Biochemist: How does a nanobody grip a largely helical surface where aromatic rings lie among long, positively charged side chains? That is the problem posed by this MPN domain-containing protein from Bacteroidota.

The target is: MDKKNIRQSKDVADHLKYLLQFESRELFMVLLLNQANKVIHEEILSEGGITGTVADPRIIFKLALSHEATGFIICHNHPSGQLKPSNMDDVLTEKIKKGAAYFDIKLIDHLIVSTEGYYSYAEQSLNW

The starting nanobody is: QVQLVESGGGLVQAGGSLRLSCAASGYTFDDYAMGWFRQAPGKEREGVAAMVEDGSYSLYADSVKGRFTISRDKGKNTVYLQMDSLKPEDTATYYCAALDLLSTSPDFLHWGQGTQVTVSS

This is the structural model for those sequences.
């Protein structure tokens, strides 16, 4: 994915689905982008237990700043196959989005992937 | 209960300097990203400077880069904005903000009351 210009959620979702769809644990991953919307870094940030994953925004922002990223995509999988965000997913997403603005970095999308497909906050939210 | 109190604002001539302080209470300093924002009359609030919770990275708006410096004193639980080479365009109310990076509550962004900076030509 490193050299693709990220303009479509499907391109990123297909890549991340390939990596994550069969994982038995929730994994949380970040993709960092430059000003040309090319992926310059990808990293799994946390591994969750059977029922959920706790992402640490401190790690996301320091990673983005250290790579001089101008935008990023976050993604996690649901081993259950469910694509709908949980309430906890929504709270985390809002915190990361507001924190990203704090550091003048753009949260481009939050993707949820599973064997059933993907959910994109950017595609599904009227206020993204 | 996070409380932020800004101080150090005032009237200064163009080319002058001020140092703003933001005293924080009610939180562990290491858990919060700190930032300075400003709002001029009739304009939207804009980011000026920000610092990650451990101080390892700082970010500045292009309009202030090279002139402003964010710093902190961990022992005093205080964040500073050193403003050098001030311009009339820097005139605004300056706000300190704290972002609780570890909270699971929707109430994770806290603002101070603001301090006025006026730069005369």
């Amino acid at each position: 994915m490193d050299k693709k210009n990220i303009r479509q959620s499907k391109d990123v979702a297909d890549h991340l689905k390939y990596l994550l769809q069969f994982e038995s644990r929730e994994l949380f991953m970040v993709l960092l982008l430059n000003q040309a919307n090319k992926v310059i870094h990808e990293e799994i940030l946390s591994e969750g237990g059977i029922t959920g994953t706790v992402a640490d925004p401190r790690i996301i922002f320091k990673l983005a700043l250290s790579h001089e990223a101008t935008g990023f995509i976050i993604c996690h999988n649901h081993p259950s196959g469910q694509l709908k965000p949980s309430n906890m997913d929504d709270v985390l997403t809002e915190k990361i989005k507001k924190g990203a603005a704090y550091f003048d970095i753009k949260l481009i999308d939050h993707l949820i992937v599973s064997t059933e497909g993907y959910y994109s906050y950017a595609e599904q939210s009227l206020n993204w | 209960q996070v409380q932020l109190v800004e101080s150090g604002g005032g009237l200064v001539q163009a080319g002058g300097s001020l140092r703003l302080s933001c005293a924080a209470s009610g939180y562990t300093f290491d858990d919060y990203a700190m930032g300075w924002f400003r709002q001029a009359p009739g304009k939207e609030r804009e980011g000026v400077a920000a610092m990650v919770e451990d101080g390892s990275y700082s970010l500045y708006a292009d309009s202030v880069k090279g002139r402003f410096t964010i710093s902190r004193d961990k022992g005093k639980n205080t964040v500073y904005l050193q403003m050098d080479s001030l311009k009339p365009e820097d005139t605004a109310t300056y706000y300190c903000a704290a972002l609780d990076l570890l909270s699971t509550s929707p109430d994770f962004l806290h603002w101070g009351q603001g301090t006025q900076v006026t730069v005369s030509s």

Structural biologist: It has to cover hydrophobic surface while accommodating charge. None of these binders has been made or assayed; structures and outcomes alike are computed. Numbering runs sequentially along each chain, without an antibody scheme. Each step is compared with the parent, the best design so far.

Biochemist: What does L101V do in the binder's CDR3?

Structural biologist: The starting design has no reliable placement on the target, so the leucine's contacts are unknown. Predicted binding is weaker with valine. The variant cannot be placed either, leaving the loss unexplained.

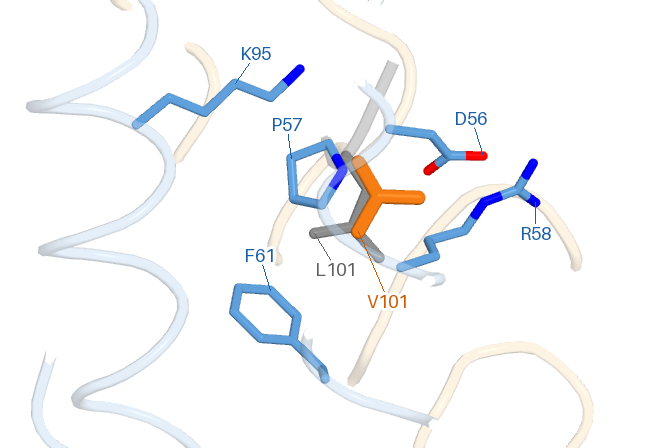
L101V near target P57, R58, F61 and K95, with the old side chain gray, the new one orange and target residues blue. These views use one predicted model apiece and draw its polar contacts as dashes; only those that persist from model to model count as bonds in the text.

Biochemist: And L102N, next door?

Structural biologist: This leucine also has no assignable partners. The mutation underperforms in silico, again without a trustworthy complex to interpret, and the starting design remains the parent.

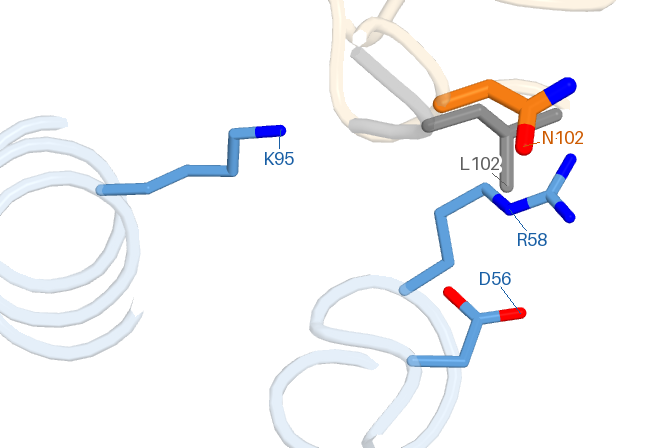
L102N near target D56, R58 and K95.

Biochemist: What about L59Y in CDR2 together with L102I?

Structural biologist: Neither leucine has known contacts. The pair gives a large predicted gain and is carried forward. A defined complex emerges, with binder Y59 against target F103 and D104, and binder I102 against target R58. Aromatic packing plausibly helps, but this step cannot divide the credit.

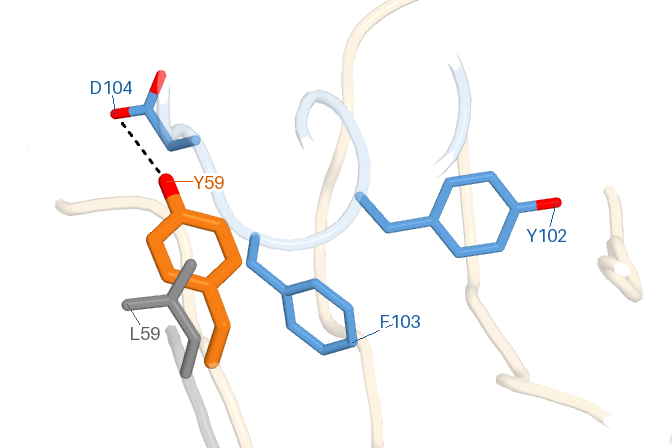
L59Y near target Y102, F103 and D104.

Biochemist: What happens with Y57F in CDR2?

Structural biologist: The tyrosine lies against target K62, L65 and S66. Predicted binding is essentially unchanged, so the parent stays. Phenylalanine covers the same stretch of helix, suggesting that the hydroxyl contributes little.

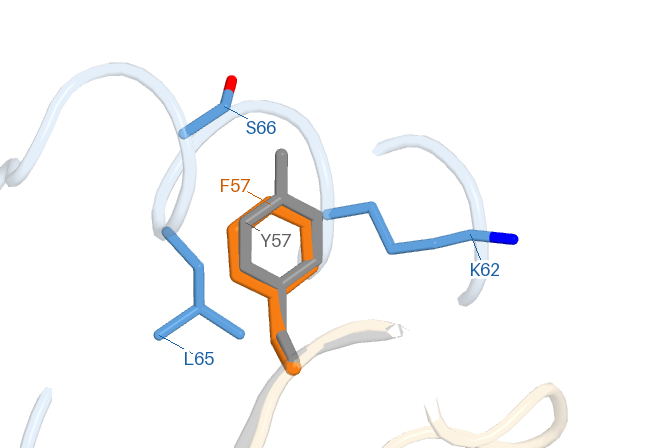
Y57F near target K62, L65 and S66.

Biochemist: How does M51W fare in the same loop?

Structural biologist: The methionine only grazes target F103. The mutation is predicted to impair binding greatly. Tryptophan still just brushes that ring, while binder V52 loses its packing with target K62, binder D54 its salt bridge to that lysine, and binder Y57 its contact with target S66. The bulk probably shifts CDR2, and new contacts elsewhere do not compensate.

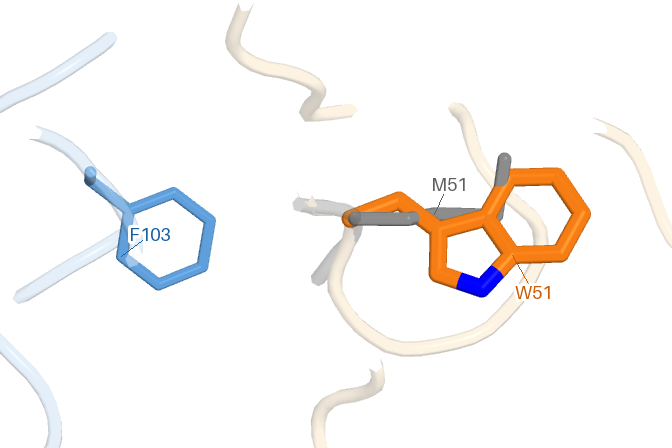
M51W near target F103.

Biochemist: And E53S, also in CDR2?

Structural biologist: The glutamate rests against target R58 and forms a salt bridge with target K62. Serine brings a predicted loss. It still touches R58, and binder D30 gains a backbone hydrogen bond to that arginine, but the salt bridge is gone. Negative charge seems useful beside this basic patch.

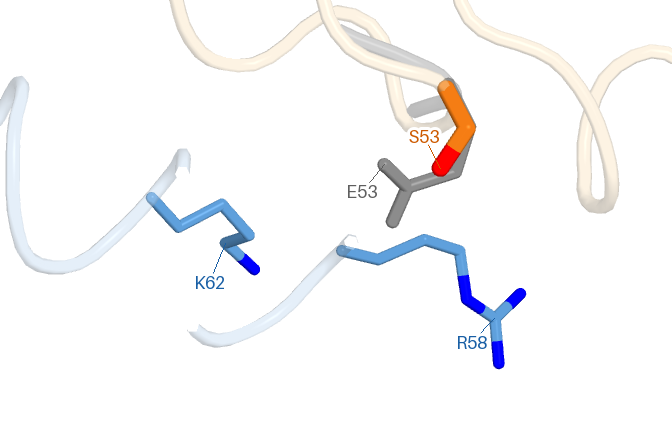
E53S near target R58 and K62.

Biochemist: What does Y59N do?

Structural biologist: The tyrosine contacts target F103 and D104. Predicted binding is much weaker without it. Asparagine touches target L65 and hydrogen-bonds to the F103 backbone, and the binder's backbone gains hydrogen bonds to target Y102 while losing one to K95. These polar contacts apparently cannot replace the ring's broad surface.

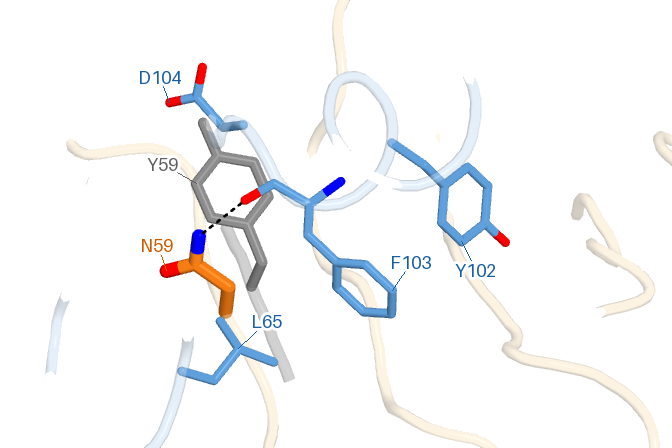
Y59N near target L65, Y102, F103 and D104.

Biochemist: What about V52D in CDR2 with I102F in CDR3?

Structural biologist: The valine sits against target K62 and F103, and the isoleucine against R58. The pair underperforms badly in silico, with no dependable placement. Burying a carboxylate beside F103 could be costly, or the new ring could crowd R58; the effects cannot be separated.

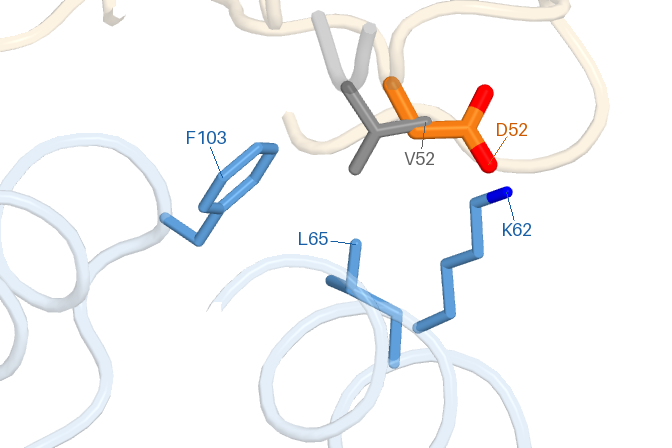
V52D near target K62, L65 and F103.

Biochemist: How about L109Y in CDR3?

Structural biologist: The leucine leans on target Y102. The mutation is predicted to improve binding and enters the parent. Tyrosine packs against target K98 and Y102 and hydrogen-bonds to their backbone, while binder L101 reaches target P57. The added contacts may outweigh losses that include binder E53's salt bridge.

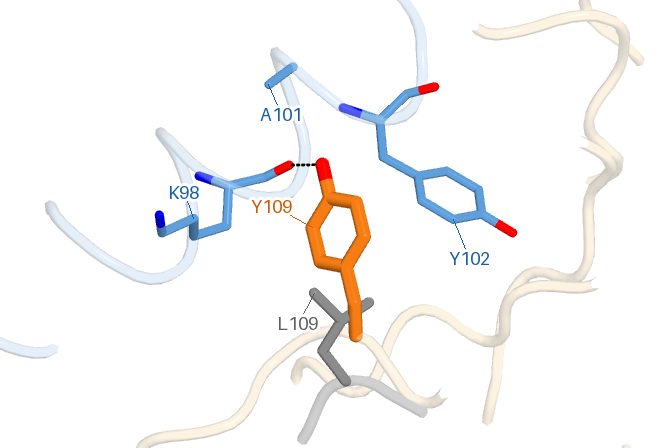
L109Y near target K98, A101 and Y102, with the old binder laid onto the new pose.

Biochemist: And A50N with Y57P, both in CDR2?

Structural biologist: The alanine nestles against target Y102 and F103, while the tyrosine covers K62, L65 and S66. The predicted loss is large, and the complex becomes uncertain. Asparagine may be too big or polar for the aromatic patch, and proline removes a ring and constrains the backbone. Either could be responsible.

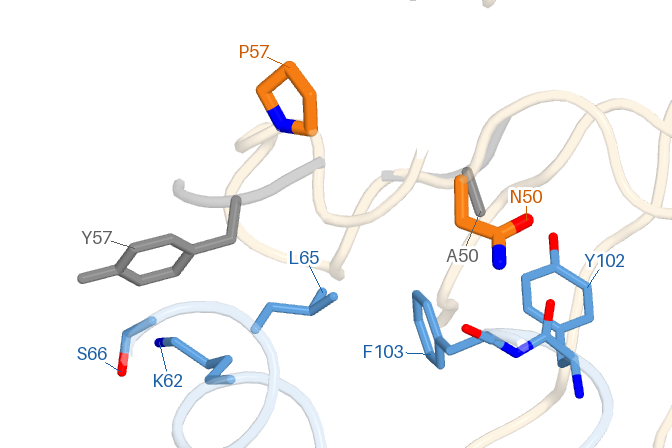
A50N and Y57P near target K62, L65, S66, Y102 and F103, with the variant laid onto the earlier design's pose.

Biochemist: What happens with Y109R?

Structural biologist: The tyrosine packs and hydrogen-bonds at target K98 and Y102. Arginine underperforms in silico. It retains only the packing against K98, and although binder E53 recovers its salt bridge, a positive charge beside that lysine is probably unfavorable.

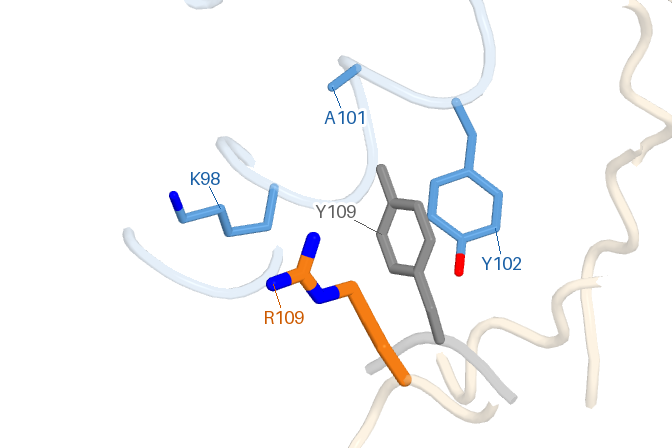
Y109R near target K98, A101 and Y102.

Biochemist: And Y57R?

Structural biologist: That ring lies along target K62, L65 and S66. Predicted binding is far weaker, and no reliable arrangement emerges. Since phenylalanine is tolerated here, the likely causes are lost aromatic packing and repulsion from K62.

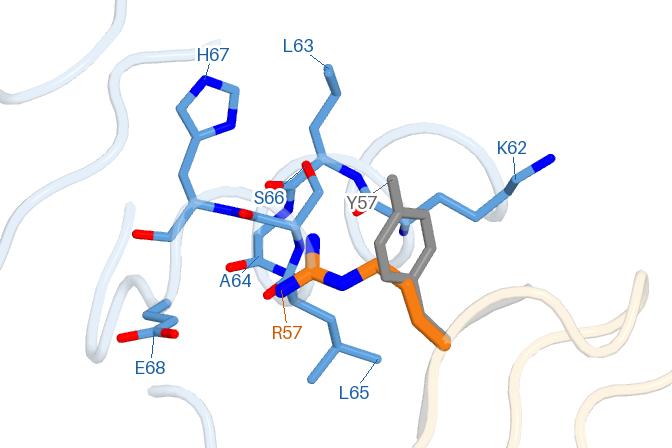
Y57R near target K62, L65 and S66, with the variant laid onto the earlier design's pose.

Biochemist: What does I102T do?

Structural biologist: The binder's isoleucine presses against target R58. Threonine is predicted to impair binding. It keeps that contact, and binder D31 gains a salt bridge to the arginine, but hydrogen bonds to target Y102 and D104 disappear elsewhere. A larger hydrocarbon may better suit the arginine's aliphatic stem, though these mixed changes leave the cause unclear.

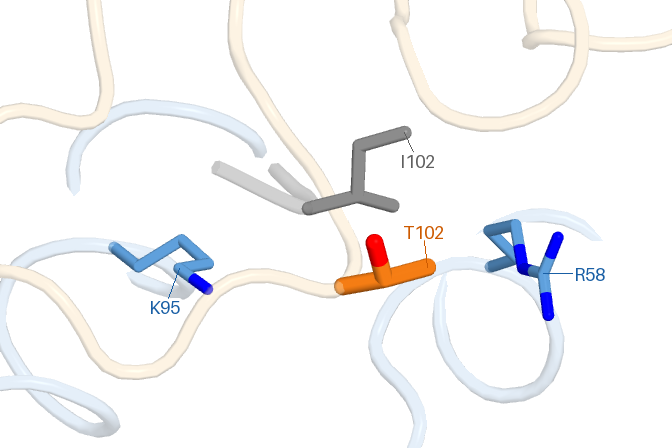
I102T near target R58 and K95.

Biochemist: What about Y59L, restoring the starting residue?

Structural biologist: In this parent, the tyrosine touches target F103 and D104 and also hydrogen-bonds to D104. The reversion causes a large predicted loss, and the binder can no longer be placed with confidence. Binder I102 is still present, so this isolates the importance of Y59, probably through its ring and perhaps its hydroxyl.

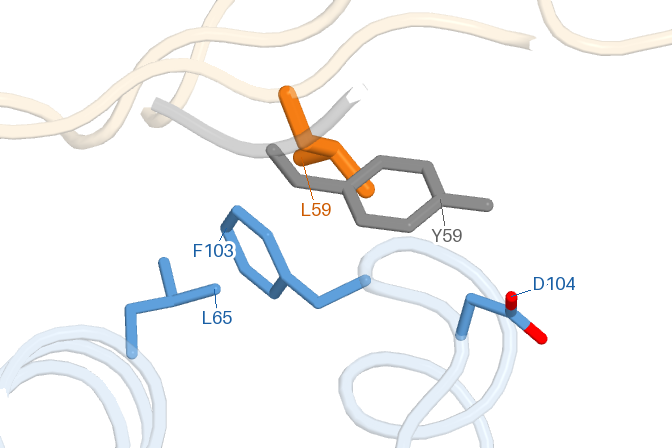
Y59L near target L65, F103 and D104.

Biochemist: How does Y109D fare?

Structural biologist: The tyrosine engages target K98 and Y102, including their backbone. Aspartate outperforms it in silico, and this variant becomes the parent. It forms a salt bridge with K98, binder E53 pairs with target K62 again, and several hydrogen bonds rearrange, with binder Y59 losing its bond to target D104. Charge complementarity is the likely explanation, consistent with arginine's poorer showing here.

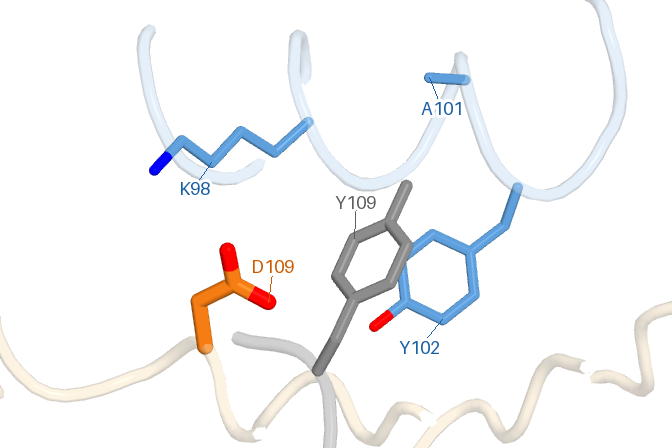
Y109D near target K98, A101 and Y102.

Biochemist: And V52T?

Structural biologist: The valine contacts target K62 and F103. Predicted binding holds about level, and the parent is retained. Threonine has a similar branched shape and keeps both partners, so shape may matter more than a strictly nonpolar surface.

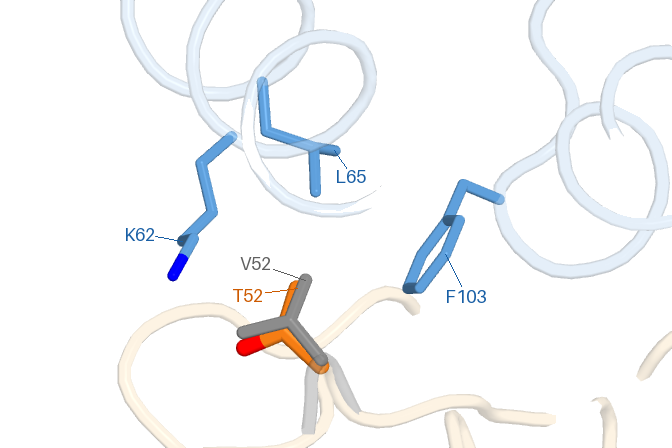
V52T near target K62, L65 and F103.

Biochemist: What if V52T comes with A33L in CDR1?

Structural biologist: The alanine scarcely reaches target Y102 and F103, and the valine meets K62 and F103. The pair makes no appreciable difference in silico and is not kept. Leucine contacts target F61, G99, Y102 and F103, while threonine now touches only F103. Extra contacts need not strengthen predicted binding; perhaps the lost K62 packing offsets them.

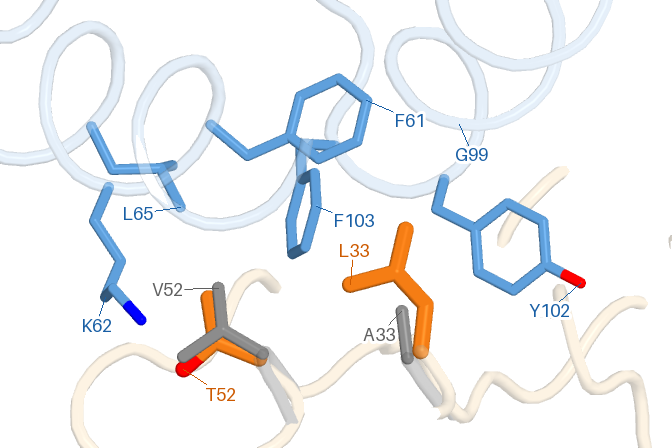
A33L and V52T near target F61, K62, G99, Y102 and F103.

Biochemist: Which design is best overall?

Structural biologist: The one carrying L59Y, L102I and L109D relative to the start. Its predicted binding is far stronger, and its interface is modelled with confidence.

Its sequence is: QVQLVESGGGLVQAGGSLRLSCAASGYTFDDYAMGWFRQAPGKEREGVAAMVEDGSYSYYADSVKGRFTISRDKGKNTVYLQMDSLKPEDTATYYCAALDLISTSPDFDHWGQGTQVTVSS

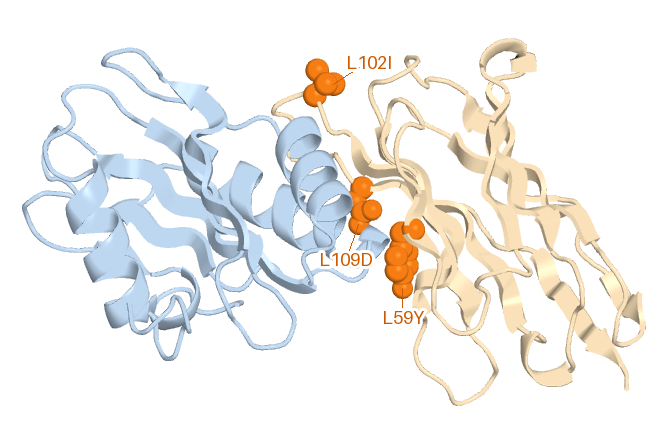
The whole final complex, with the target pale blue, the binder pale orange and side chains that differ from the start as orange spheres.

Biochemist: So what does this target want from a binder?

Structural biologist: The predictions favor covering its aromatic patch and pairing the nearby lysines with acids. Binder F37, A50, A97 and L99 gather around target Y102, though none is varied alone, while binder A50, V52 and Y59 cover target F103. On the binder, the favored choices are tyrosine at 59, an aromatic ring at 57, a small branched residue at 52, and isoleucine over threonine at 102. Binder E53 and D54 meet target K62, and binder D109 meets target K98.

The predictions argue against arginine at binder positions 57 and 109, tryptophan at 51, and giving up the ring at 59 or the acid at 53. They favor side chains that match the local shape and charge over those that merely add contacts.